# Design review: a nanobody against a Drosophila kinase

The target is mitogen-activated protein kinase kinase kinase 7-like isoform X1 from Drosophila innubila.

Target sequence, possibly a single domain: MILDRIYKTEYTAPEVLVESKYTEKSDVYSFGIILWEVMSRKKPFSEMSLLEIMDKVQKGIRPDLNDANIFKNTNPIKDFNTKCWHSDPQKRPTMKNLILSLGNMLLSA

Starting nanobody, numbered sequentially along the chain: QVQLQESGGGLVQAGGSLRLSCAASGSISSDNYMTWYRQAPGKQREWVATMDSYGVPTYASSVEGRFTLSRDNAKNTVYLQMNSLKPEDTAVYYCNLYQGNKDYWGQGTQVTVSS

Predicted starting complex, target first:
């Protein structure tokens, strides 16, 4: 028995942390955190306890987009990142639209 | 070297409205969070609302629907419009700026809601 379920709090959407509302939109949130990690080459919320991460995320605080300056002129990608981790799940893109938007945005950068 | 100046507090009847302002000056990052907290006498400081640099607000459930946060990035100022005020909203309201993994605090402004 058992399964050690590893919950990655730093990648978990606020509505999952508070209400256990798992949806496609909560996966889009997790993608937003991963995109930031790729762009910054840093761990999200490093040196924070799990309780501190939960508190900050519920308040709308996200990883610092100024750390994501691996690519110079990254404003369109930063704006897209913000939509992915929006506090309101309905404001986040669908997974299908995420893939299309990211591809088009990278081709025009 | 960040300074925060709150204003707009005062005395108001239950059901009334107030608008608080918090102006930030100094070395302000383009990616920051401006937050209102409040503290009633004998109670712990309570989170009220947070605004990011992209104009996206997040509210505590106790104030959602009654309070509206807005931001003027040119002035590094956030505004908290407080409607339908209740005696339970009586507190000192503190502005906070979070940037670069550091918190900066204002001195607070008193809000008193009489019944």
């Amino acid at each position: 028995m058992i399964l050690d379920r590893i919950y990655k709090t730093e990648y978990t959407a606020p509505e999952v942390l508070v209400e256990s509302k798992y949806t496609e939109k909560s996966d889009v949130y997790s993608f937003g955190i991963i995109l930031w990690e790729v762009m910054s080459r840093k761990k999200p919320f490093s040196e924070m306890s799990l309780l501190e991460i939960m508190d900050k995320v519920q308040k709308g605080i996200r990883p610092d987009l100024n750390d994501a300056n691996i690519f110079k002129n990254t404003n369109p990608i930063k704006d897209f990142n913000t939509k992915c981790w929006h506090s309101d799940p309905q404001k986040r893109p669908t997974m299908k639209n995420l893939i299309l938007s990211l591809g088009n945005m990278l081709l025009s950068a | 070297q960040v300074q925060l100046q709150e204003s707009g507090g005062g005395l108001v009847q239950a059901g009334g409205s107030l608008r608080l302002s918090c102006a930030a000056s100094g070395s302000i990052s383009s990616d920051n969070y401006m937050t209102w907290y409040r503290q009633a006498p004998g109670k712990q400081r309570e989170w009220v609302a947070t605004m990011d640099s992209y104009g996206v607000p997040t509210y505590a459930s106790s104030v959602e629907g009654r309070f509206t946060l807005s931001r003027d990035n040119a002035k590094n100022t956030v505004y908290l419009q407080m409607n339908s005020l209740k005696p339970e909203d009586t507190a000192v309201y503190y502005c906070n700026l979070y940037q670069g993994n550091k918190d900066y605090w204002g001195q607070g402004t008193q809000v008193t809601v009489s019944s």

All structures and outcomes here are computed predictions, with no experimental check.

## The CDR loops and the target surface around I61

The first candidate changes S to N at position 30, in CDR1, and Y to N at position 98, in CDR3. S30 hydrogen-bonds to target N66, and Y98 rests against target K56 and I61. The predicted effect is negative, and no reliable binding pose emerges. Asparagine may be too small and polar to cover I61, though either mutation could be responsible.

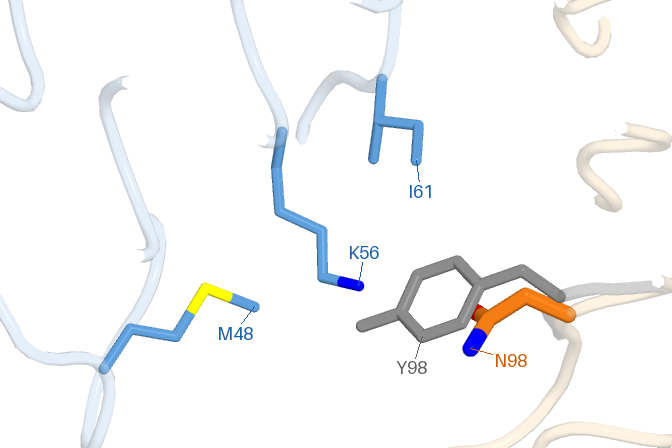
Y to N at position 98, overlaid on the earlier pose, with the old side chain gray, the new one orange and target M48, K56 and I61 blue. Dashes in these pictures mark polar contacts in a single prediction; some don't hold up in repeat predictions, and the text doesn't count them.

Next, V to F at position 56, in CDR2, accompanies Y to H at position 98. The valine lies against target H86, and the tyrosine against target K56 and I61. Predicted affinity is lower, and the binder's placement is uncertain. Histidine keeps a ring but may offer too little nonpolar surface, or phenylalanine may crowd its site.

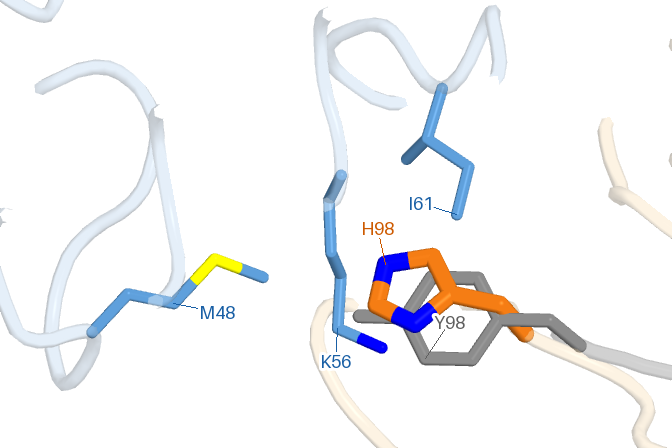
Y to H at position 98, near target M48, K56 and I61.

Within CDR2, D to N at position 52 is paired with T to S at position 58. D52 only grazes target T82, while T58 leans on target K59 and hydrogen-bonds to target S87. The result is a predicted loss with no dependable pose. Serine keeps the hydroxyl but lacks a methyl group, which may matter beside K59.

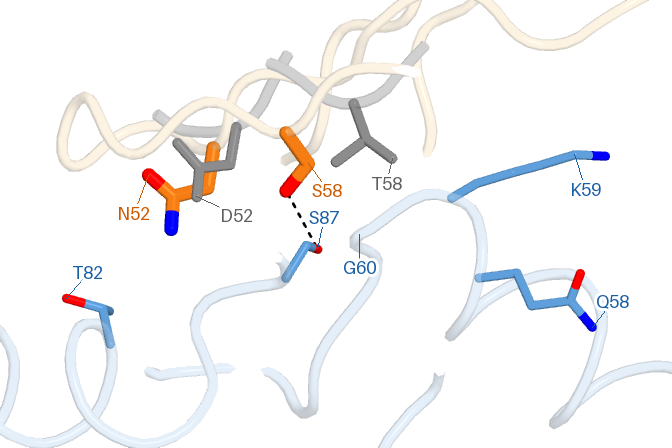
T to S at position 58 and D to N at position 52, with target K59, T82 and S87.

Another candidate makes D to E at position 31, in CDR1, and Y to L at position 98. D31 hydrogen-bonds to the backbone of target L65 and sits against the like-charged target D64; Y98 covers target K56 and I61. The predicted effect is negative, with the new contacts unresolved. Glutamate would preserve the charge repulsion, and leucine may fit less well than a flat ring.

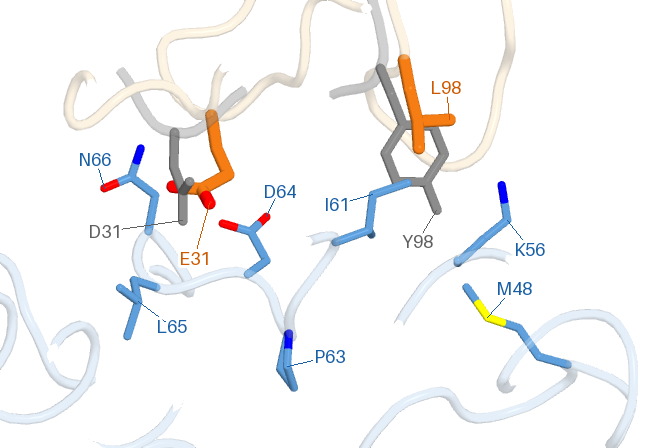
D to E at position 31 and Y to L at position 98, with target K56, I61, D64 and L65.

Y to F at position 54, in CDR2, comes with Y to D at position 98. Y54 touches target L65 and T82, and Y98 touches target K56 and I61. Predicted affinity falls, and no clear pose forms. A carboxylate is probably a poor neighbor for nonpolar I61, though losing the Y54 hydroxyl may also count.

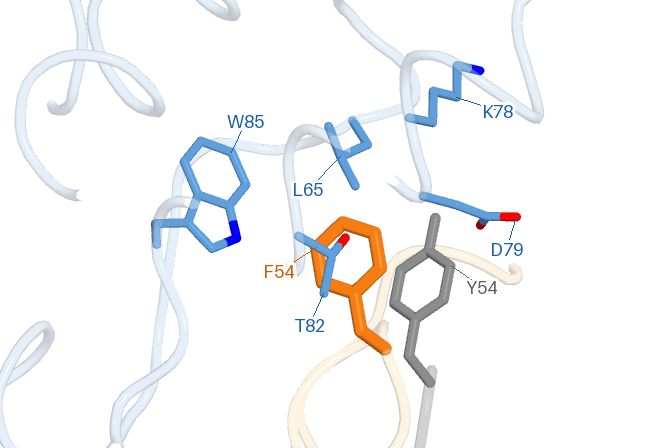
Y to F at position 54, overlaid on the earlier pose, with target L65, T82 and W85.

In CDR1, D to F at position 31 joins Y to M at position 33. D31 meets target D64 and L65, while Y33 lies over target G60 and I61 and hydrogen-bonds to the backbone of target R62. This gives a predicted loss and no trustworthy placement. Methionine cannot donate that hydrogen bond, a plausible cause that the pair does not isolate.

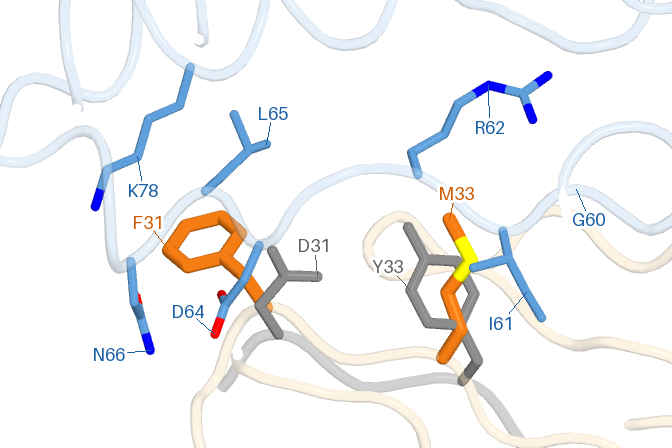
D to F at position 31 and Y to M at position 33, with target I61, R62, D64 and L65.

V to I at position 56 lengthens the side chain that touches target H86. Predicted affinity is essentially unchanged, so the starting sequence remains the working design. Isoleucine keeps the contact, and binder D103 gains a salt bridge to target K56, apparently without net benefit.

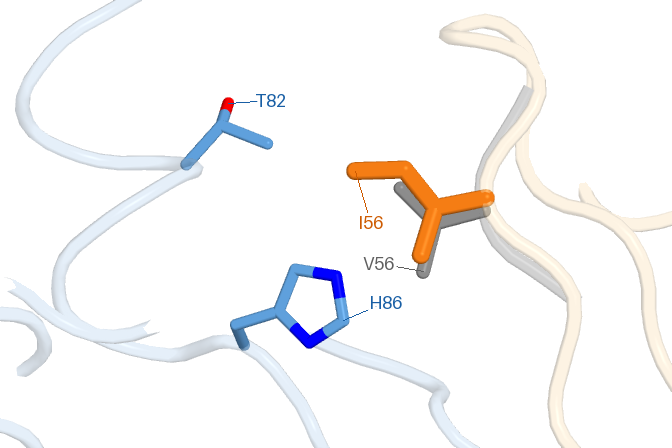
V to I at position 56, beside target T82 and H86.

## CDR1 and the target stretch from R62 to N66

D to N at position 31 is combined with N to Y at position 32. D31 contacts target D64 and L65, whereas N32 has no consistent partner. The predicted effect is negative, and the pose is undetermined. Removing the charge is evidently not enough in this pairing; the bulky tyrosine may disturb the loop.

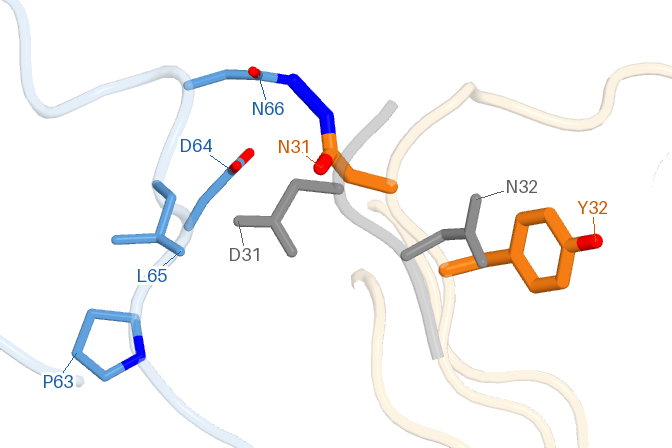
D to N at position 31 and N to Y at position 32, with target D64, L65 and N66.

The same D to N at position 31, beside target D64, now comes with Y to D at position 54, whose ring meets target L65 and T82. A predicted loss follows, without a settled pose. Exchanging a broad ring for a short, charged group probably sacrifices useful packing.

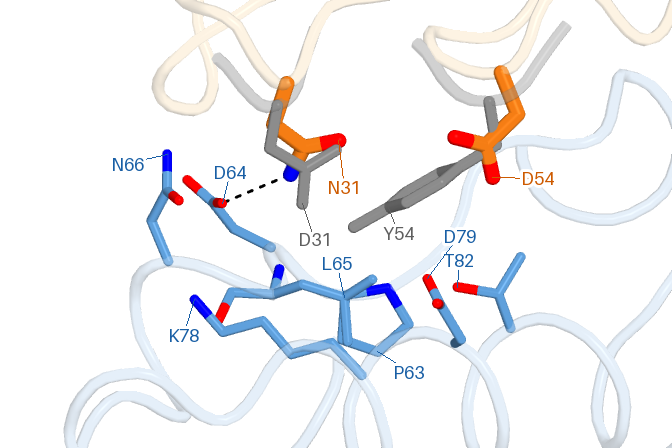
D to N at position 31 and Y to D at position 54, with target D64, L65 and T82.

S to L at position 30 and Y to F at position 33 replace residues that hydrogen-bond to target N66 and the target R62 backbone, respectively. Predicted affinity is lower, and the contacts cannot be assigned. Both mutations remove a hydroxyl, so lost hydrogen bonding is a likely explanation.

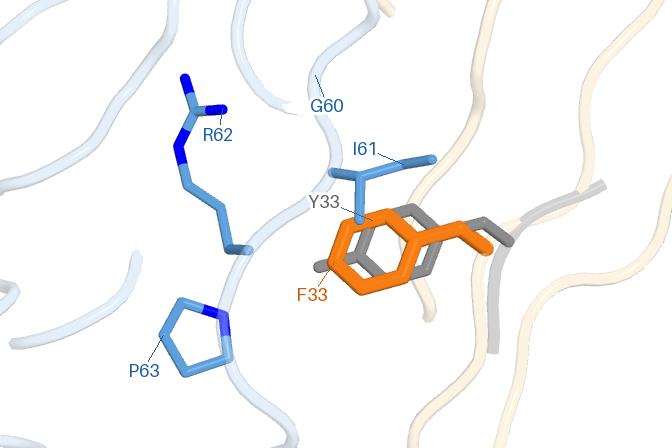
Y to F at position 33, near target G60, I61 and R62.

## CDR2 and its neighbors near target K59 and D64

T to N at position 58 alters the residue that touches target K59 and hydrogen-bonds to target S87. The predicted gain is large, and this becomes the working design. N58 keeps both interactions, while binder T50 loses its hydrogen bond to the K59 backbone. The contacts do not explain the gain, although an amide might reach S87 with better geometry.

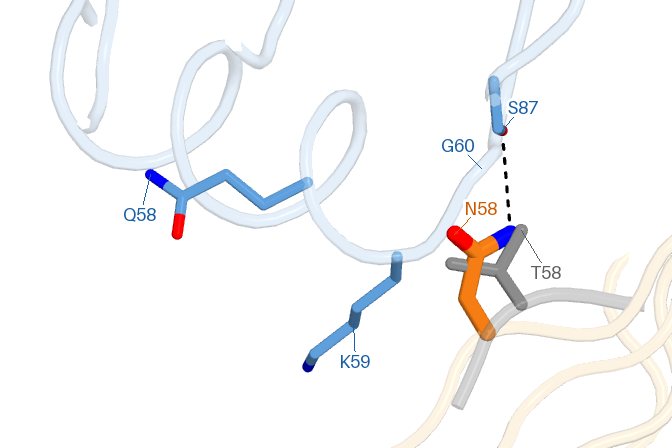
T to N at position 58, with target K59 and S87.

The next candidate makes Y to N at position 33 and T to N at position 50. Y33 engages target G60, I61 and R62, and T50 in CDR2 rests on target K59. Predicted affinity is far lower, with no reliable pose. Asparagine is probably too short to replace the tyrosine's packing and backbone bond, though position 50 may contribute.

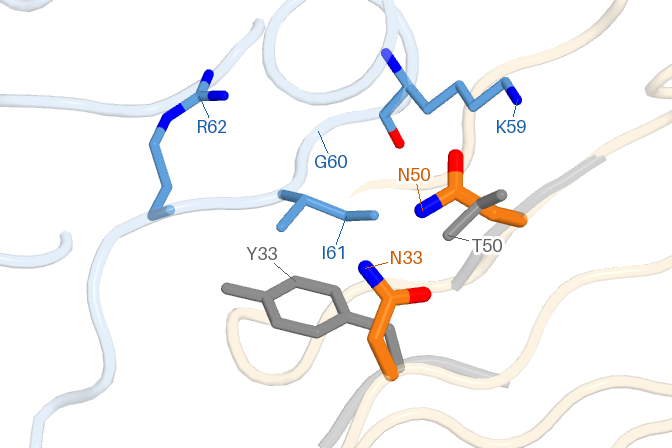
Y to N at position 33 and T to N at position 50, overlaid on the earlier pose, with target K59 through R62.

D to S at position 52 is paired with G to R at position 100, in CDR3. D52 now has no steady partner, and G100 just brushes target D64. The predicted effect is positive, and both mutations are kept. S52 still lacks a partner, R100 only skims D64, and binder D31 settles against D64. These contacts explain little, but a more positive binder may better suit this acidic spot.

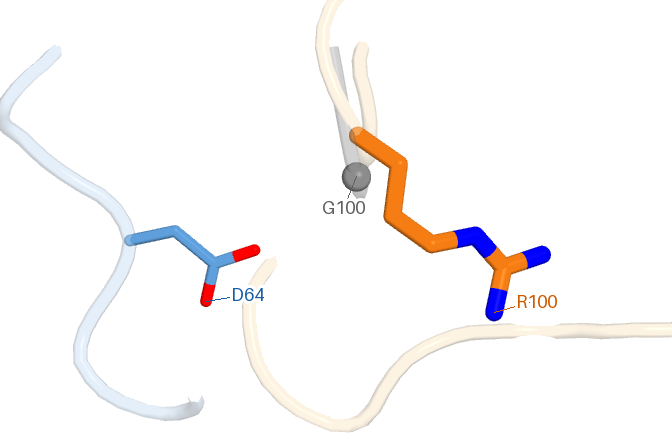
G to R at position 100, near target D64.

## CDR1 and CDR2 along target L65, K78 and W85

D to F at position 31 returns, now with V to S at position 56. D31 adjoins target D64 and bonds to the target L65 backbone; V56 lies on target H86. Predicted affinity is higher, and the working design takes both mutations.

F31 nestles against target L65, N66, N73 and K78, with a backbone hydrogen bond to N66, while S56 hardly reaches H86. Binder S29 and S30 release N66, S30 instead touches and hydrogen-bonds to N73, and binder Y54 leaves L65. Replacing charge repulsion with aromatic packing is the likely benefit, though it is not isolated. The earlier loss with F31 may therefore reflect the accompanying removal of Y33, or the different background.

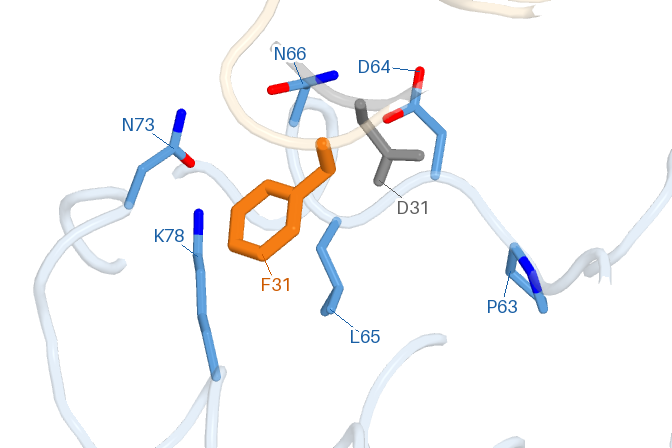
D to F at position 31, among target L65, N66, N73 and K78.

Y to H at position 54 replaces a ring that now lies on target T82 and hydrogen-bonds to target W85. The predicted loss is large. H54 holds no steady contact, and CDR1 shifts too: S30 leaves target N73 and, with S29, returns to target N66, while F31 loses its backbone bond and meets target D64. Tyrosine's longer reach seems to support the whole arrangement.

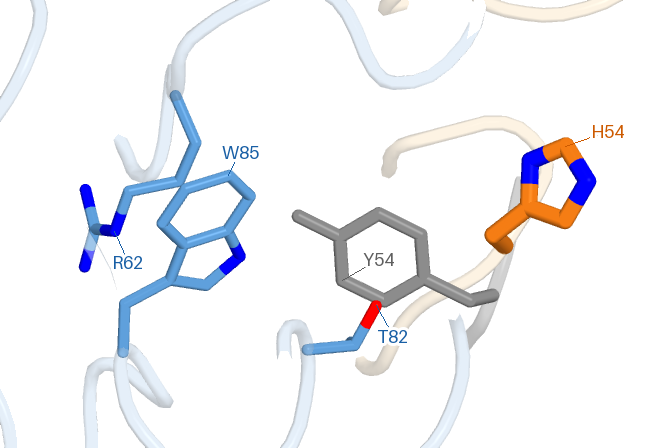
Y to H at position 54, with target R62, T82 and W85.

F to V at position 31 accompanies S to N at position 56. F31 spans target L65, N66, N73 and K78, and S56 grazes target H86. The predicted effect is negative. N56 touches and hydrogen-bonds to H86, but V31 reaches only target D64. Binder S29 and S30 revert to N66, and binder Y54 trades its bond to target W85 for contact with L65. Valine is probably too small for the ring's site.

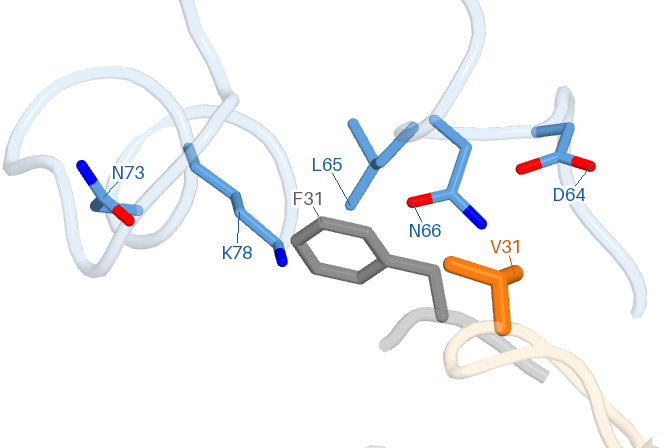
F to V at position 31, with target D64, L65, N66, N73 and K78.

F to Y at position 31 and Y to F at position 54 add a hydroxyl to the ring beside target N73 and remove one from the residue bonded to target W85. The outcome is a predicted loss. Y31 keeps the other F31 contacts, but both it and binder S30 lose N73. F54 stays on target T82 without the W85 bond, and binder R100 gains contact with target N66. Either hydroxyl change could be responsible.

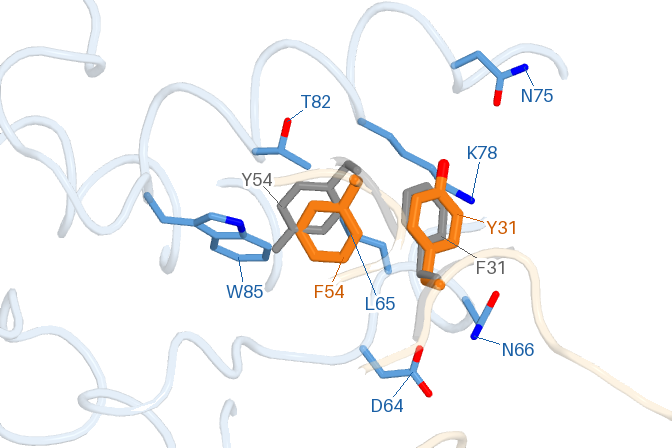
F to Y at position 31 and Y to F at position 54, with target L65, N66, K78, T82 and W85.

## The whole interface

The best design carries D to F at position 31, D to S at position 52, V to S at position 56, T to N at position 58 and G to R at position 100. Its predicted affinity is far higher than the starting nanobody's, and its interface is modelled with confidence.

Final sequence: QVQLQESGGGLVQAGGSLRLSCAASGSISSFNYMTWYRQAPGKQREWVATMSSYGSPNYASSVEGRFTLSRDNAKNTVYLQMNSLKPEDTAVYYCNLYQRNKDYWGQGTQVTVSS

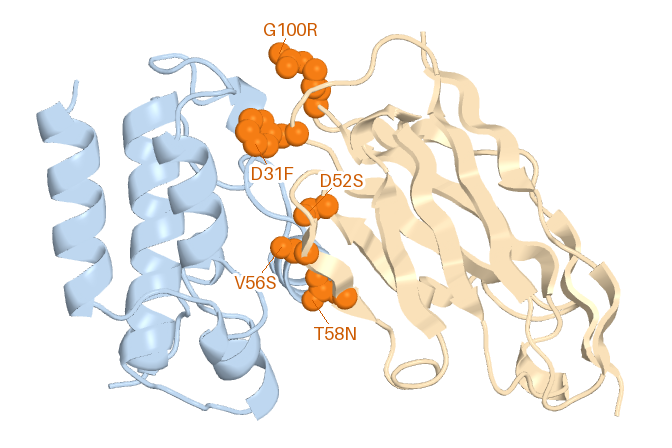
The final complex, with the target pale blue, the binder pale orange and the mutated side chains as orange spheres.

The predictions favor an aromatic binding face held by well-placed hydrogen bonds. Single mutations give the clearest support to asparagine at position 58, facing target K59 and S87, and tyrosine at position 54, reaching target T82 and W85. Paired mutations suggest phenylalanine at position 31 against target L65, N66, N73 and K78, with tyrosines at positions 33 and 98 over target I61 and Y33 bonded to the target R62 backbone. Binder S30 on target N73 and framework W47 on target K59 complete the face.

At the edges, the predictions favor S52 with R100 and accept a small residue at position 56. They argue against shrinking the aromatic residues and, less certainly, against removing the hydroxyls of Y33 and Y54 or keeping an acidic side chain beside target D64.